# Designing a nanobody against a PaaI family thioesterase

## The target and its site

The target is a PaaI family thioesterase from Eubacteriales, and the sequence used here may be just one domain of it.

Target sequence: MVDLNLLEAGNVWKFIGMEIVRNSEGRPGVQVINTNNLRQVYGAMHGGIISMAVDAAGAVVVNEHVGRDFAVSTVELKVNYLLPVIDSDIVVYAKIVKKGKRLMVTTVEVLDNMANIVAVGIVTYIVKPIDNSSK

The binder is a 117-residue nanobody, numbered sequentially along its chain rather than by an antibody convention.

Starting sequence: QVQLVESGGGLVQAGDSLRLSCAASGRTVFIEAMGWFRQAPGKERERVASIELTGDSTDYADSVKGRFTISRDNAKRTLYLQMNTLKPEDTAVYYCAAYGLRNKVYWGQGTQVTVSS

The site is a patch of strands that includes target residues I20 to N23, V91, E109 and L111, bordered by loops carrying S24 and N113 to I117. All structures and outcomes here are computed predictions, not measurements, and real binding may differ. Each variant is built on, and compared with, the best design so far, called the parent sequence.

## The binder's CDR loops

T28A+V29H+F30H removes a hydroxyl from CDR1 and turns two hydrophobic residues into histidines. The starting design has no reliable placement on the target, so the old residues have no contacts to assign. The variant is predicted to behave as a compromised binder. It is also unplaced, and the three effects cannot be separated.

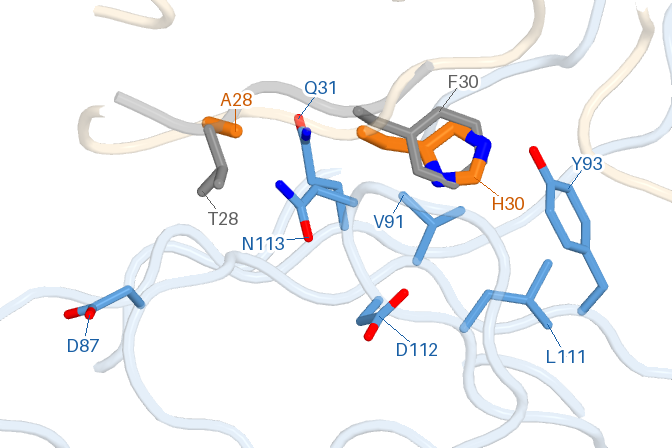
F30H and T28A are shown with target V91, L111 and N113, with old side chains in gray, new ones in orange and target residues in blue. Throughout, dashed lines are the polar contacts of just the one model drawn; the text counts only contacts that most of the models share.

F30L alone replaces that CDR1 ring, which has no established partner, with a branched aliphatic chain. The predicted binding verdict is unfavorable. The pose stays uncertain, leaving no contacts to explain why.

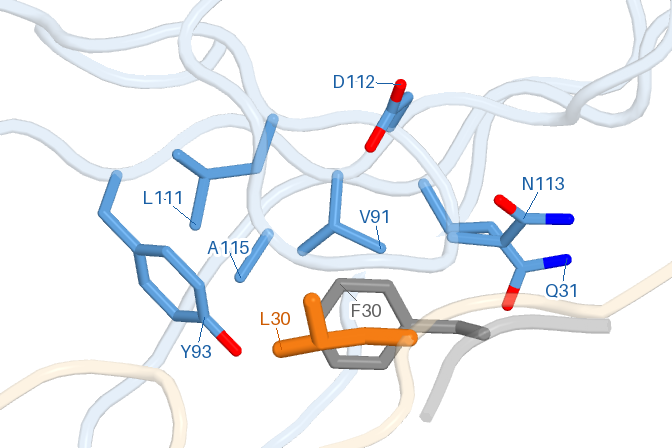
F30L is shown with target V91, Y93, L111 and N113.

V29L+F30P lengthens one unplaced CDR1 side chain and makes the next a proline. Modelled binding trails that of the parent sequence. Proline restricts the backbone and removes its amide hydrogen, but with no settled complex, blaming it would be a guess.

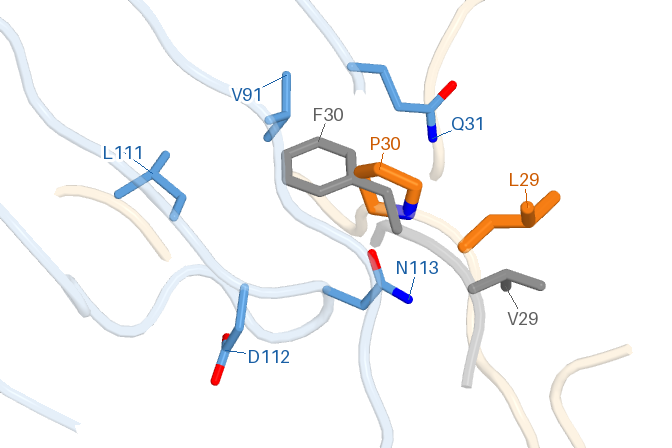
F30P and V29L are shown with target V91, L111 and N113.

In CDR3, L101G strips away a leucine whose contacts are likewise unknown. There is reason to expect weaker binding. No dependable pose emerges, though lost hydrophobic surface or a floppier loop could be responsible.

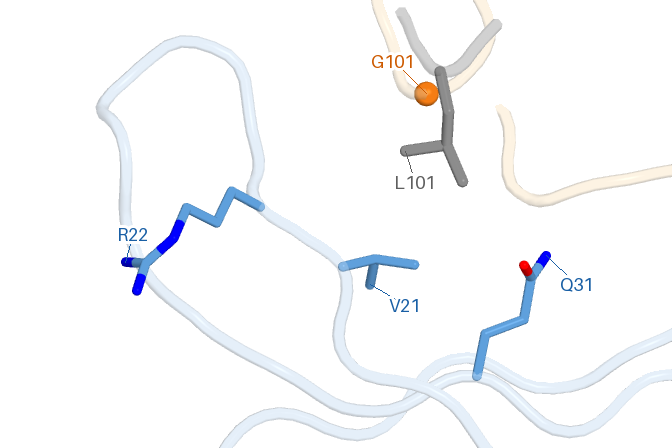
L101G is shown with target V21, R22 and Q31.

F30M+E52R pairs a flexible hydrophobe in CDR1 with a charge reversal in CDR2, neither at a position with a defined partner. The bottom line is poorer predicted binding. The model still cannot place the nanobody, and neither substitution can be singled out.

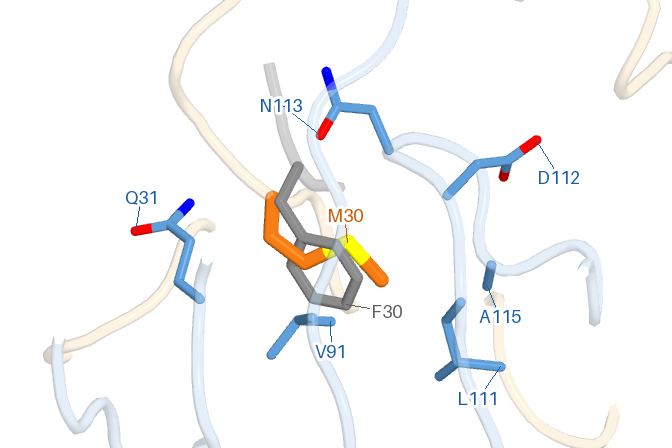
F30M is shown with target V91, L111, N113 and A115.

L101Q swaps the unplaced CDR3 leucine for a polar chain of similar size. This variant is modelled as a weaker binder, again with an unresolved pose. Taken with the glycine result, it hints that hydrophobic character is useful here.

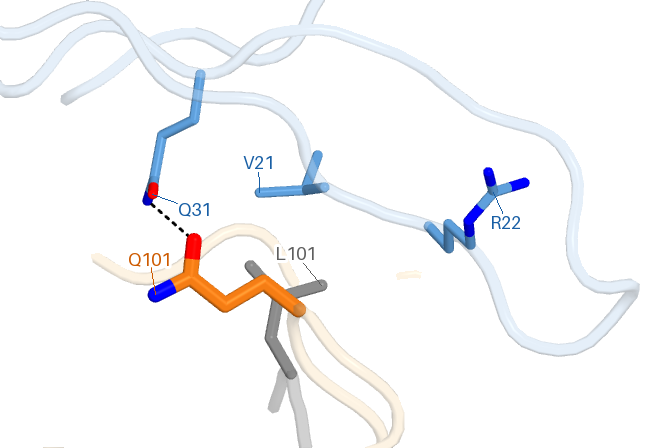
L101Q is shown with target V21, R22 and Q31.

F30Y+I31D+E52R adds a hydroxyl and an acid to CDR1 and repeats the CDR2 charge reversal, all at positions without known contacts. The computed verdict is unfavorable. No structural explanation is available, and the starting design remains the parent sequence.

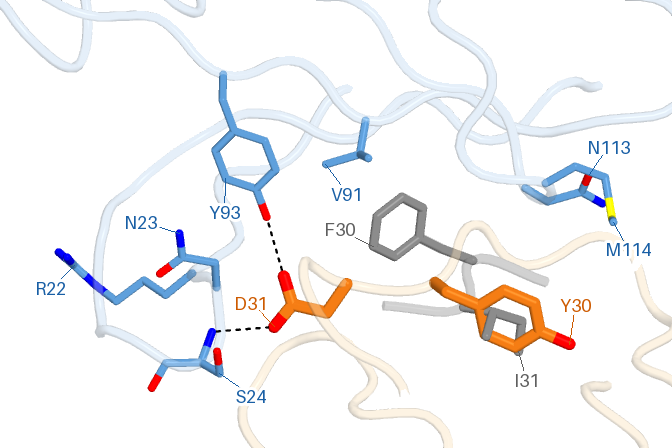
F30Y and I31D are shown with target N23, S24, Y93 and N113.

R27F+I31V+E32D exchanges a CDR1 arginine for an aromatic ring and shortens two other side chains, none with an assignable partner. Predicted binding surpasses that of the parent sequence, and all three substitutions are carried forward. The complex now has a defined pose. Binder F27 rests against target M114 and makes a backbone hydrogen bond to N113, binder V31 pairs backbone to backbone with N113, and binder D32 hydrogen bonds to target N23. A ring suits methionine's nonpolar surface, and the shorter side chains may let the loop approach closely, but no variant isolates these contributions.

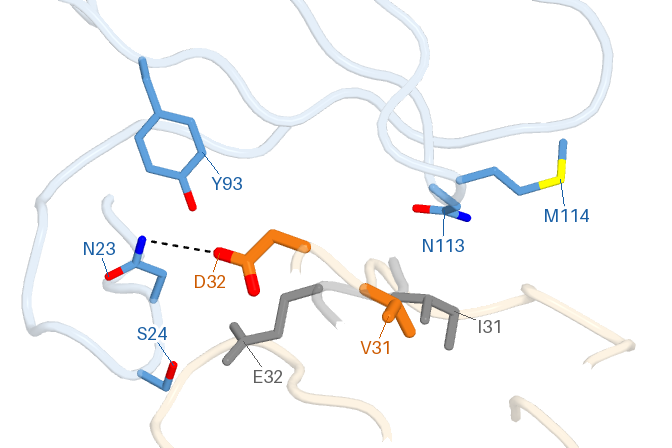
I31V and E32D are shown with target N23, S24, N113 and M114.

## CDR1 and the target's N113 loop

F30D+D32Y+G100Y alters CDR1 and CDR3. In the parent sequence, F30 lies against target V91, L111, D112 and N113, with a backbone hydrogen bond to N113. Binder D32 bonds to target N23, while binder G100 only grazes N23 and S24. Binding is expected to be much weaker, and the defined pose is lost. An acid facing a partly hydrophobic patch, the loss of D32's hydrogen bond and crowding by the tyrosines are all plausible causes.

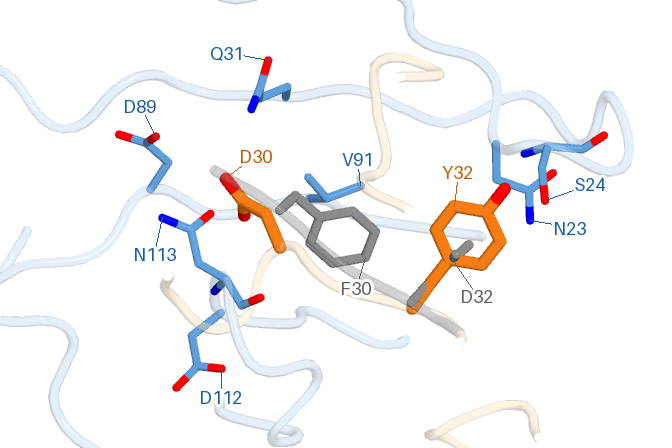
F30D and D32Y are overlaid on the parent's pose, with target N23, S24, V91 and N113.

V29F+T54P+L101F changes a residue in each CDR. Binder V29 brushes target N113, T54 lightly touches target L111 and A115, and L101 sits against target V21. The prediction comes down to far poorer binding, with no trustworthy placement. The rings may be too bulky, or proline may distort CDR2.

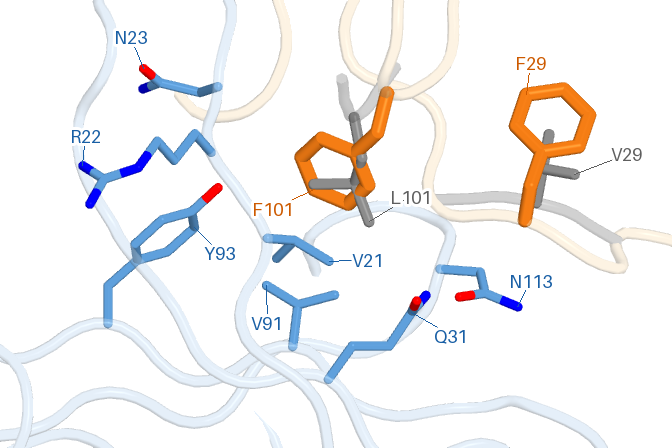
L101F and V29F are shown with target V21, N23, V91 and N113.

V29T keeps the shape of the valine that skims target N113 but replaces a methyl with a hydroxyl. The variant is predicted to be a poorer binder. Threonine makes the same glancing contact, so the interface does not account for the difference.

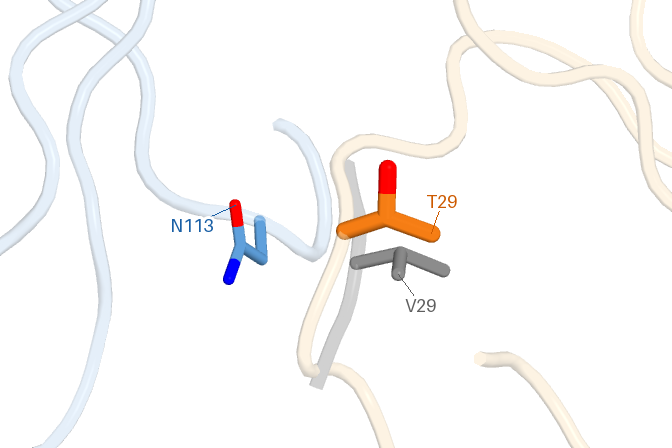
V29T is shown with target N113.

F30V puts a smaller, beta-branched side chain in place of the ring spanning target V91, L111, D112 and N113. The modelled verdict is strongly unfavorable, and the pose becomes uncertain. Branching close to the backbone may disturb the way CDR1 meets N113.

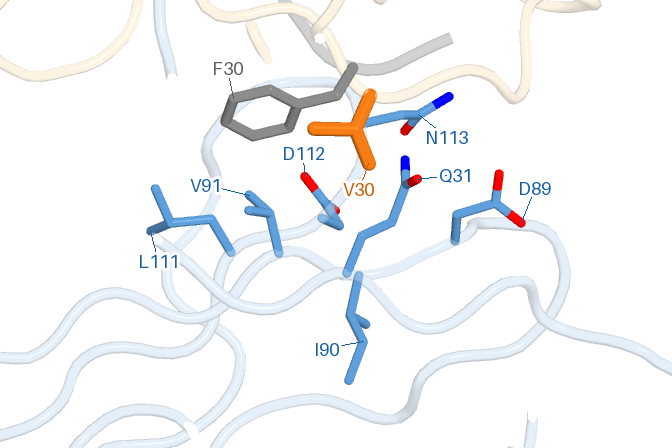
F30V is shown with target V91, L111, D112 and N113.

F30L returns, now on a parent sequence whose ring occupies that same patch. Its computed binding falls far behind the parent's, and the nanobody loses its placement. Hydrophobicity alone does not seem to satisfy this position.

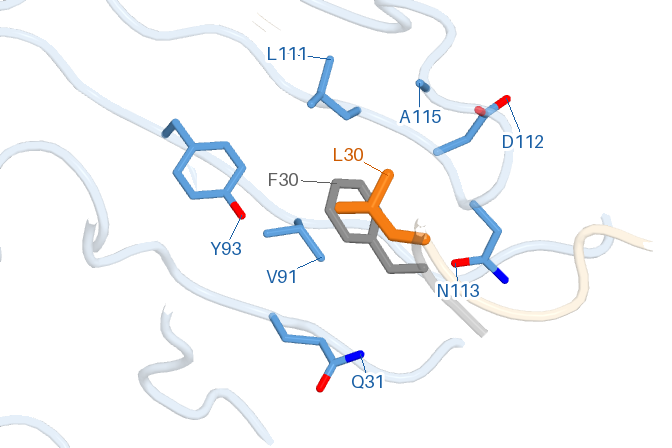
F30L is shown with target V91, Y93, L111 and N113.

F30A reduces the ring on that patch to a methyl group. There is reason to expect stronger binding, and the substitution joins the parent sequence. Alanine gives up target V91, L111 and D112 but keeps both the contact and the backbone hydrogen bond with N113. In CDR3, binder L101 gains contact with target N23, and binder R102 with target V21.

Removing the ring may let CDR3 settle closer. Size cannot be the whole story, since valine and leucine both fare far worse than phenylalanine. Perhaps a methyl or a flat ring fits where a branched aliphatic chain does not, though the contacts cannot establish this.

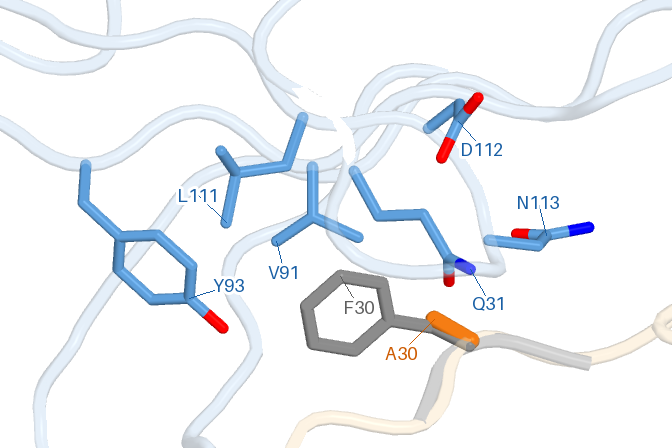
F30A is shown with target V91, L111, D112 and N113.

## CDR2, CDR3 and the target's strands

G55H+R102Q adds a side chain to CDR2 and removes a charge from CDR3. Binder G55 has no persistent contact. Binder R102 forms a salt bridge with target E19, leans on V21 and pairs backbone to backbone with R22. The upshot is greatly improved predicted binding, and both substitutions are kept.

Binder H55 now hydrogen bonds to target E109, a natural acceptor for an imidazole. Binder Q102 loses the salt bridge but retains the V21 contact and backbone pairing, and adds a hydrogen bond to the backbone of R22. Binder T54 and framework K76 gain hydrogen bonds to the backbone of target A115, and T54 meets target I117. Binder L53 leaves A115, while binder E52 no longer sits near the like charge of target E25. CDR2 appears to reseat more favorably, but the credit cannot be divided between the two substitutions.

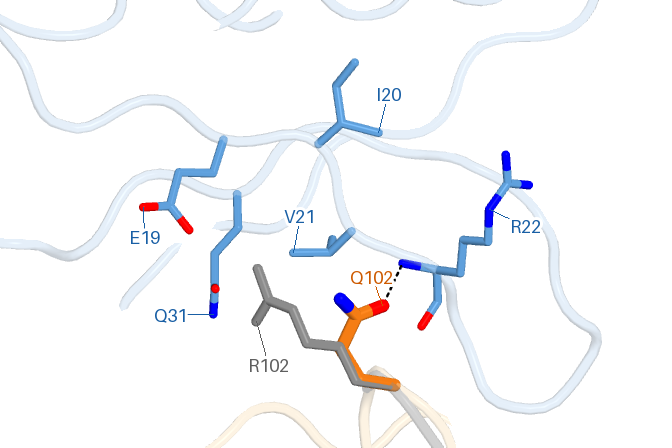
R102Q is shown with target E19, V21 and R22.

## The assembled interface

The best design overall carries R27F+F30A+I31V+E32D+G55H+R102Q. It is predicted to bind far better than the starting design, with a confidently modelled interface.

Final sequence: QVQLVESGGGLVQAGDSLRLSCAASGFTVAVDAMGWFRQAPGKERERVASIELTHDSTDYADSVKGRFTISRDNAKRTLYLQMNTLKPEDTAVYYCAAYGLQNKVYWGQGTQVTVSS

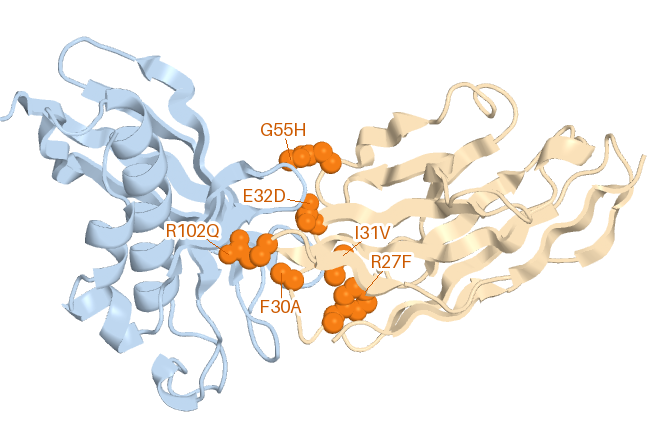
The whole final complex is shown with the target in pale blue, the binder in pale orange and side chains that differ from the start as orange spheres.

## What this target wants from a binder

The predictions favor a CDR1 that lies close against the target's N113 loop. That means an aromatic ring at binder position 27 against M114, alanine at 30 against N113, and valine at 31 with its backbone bonded to N113. A short acid at 32 supplies hydrogen bonds, which in the final design go to target S24, a residue also touched by binder Y99.

In CDR3, the models favor leucine at 101 over target V21, N23 and V91, and glutamine at 102 bonded to the backbone of R22, with no need for the E19 salt bridge. Elsewhere, the favored design has histidine at 55 facing target E109 and threonine at 54 against A115 and I117. Framework K76 reaches target M114, A115 and N116. Several of these preferences come from grouped substitutions or untested residues, so they are best read as a set.

The predictions argue against valine or leucine at binder position 30, threonine at 29 and, on the starting sequence, glycine or glutamine at 101. Proline in CDR1 or CDR2 and added rings at 29, 32, 100 or 101 appear only in losing combinations, so they warrant caution without being individually ruled out.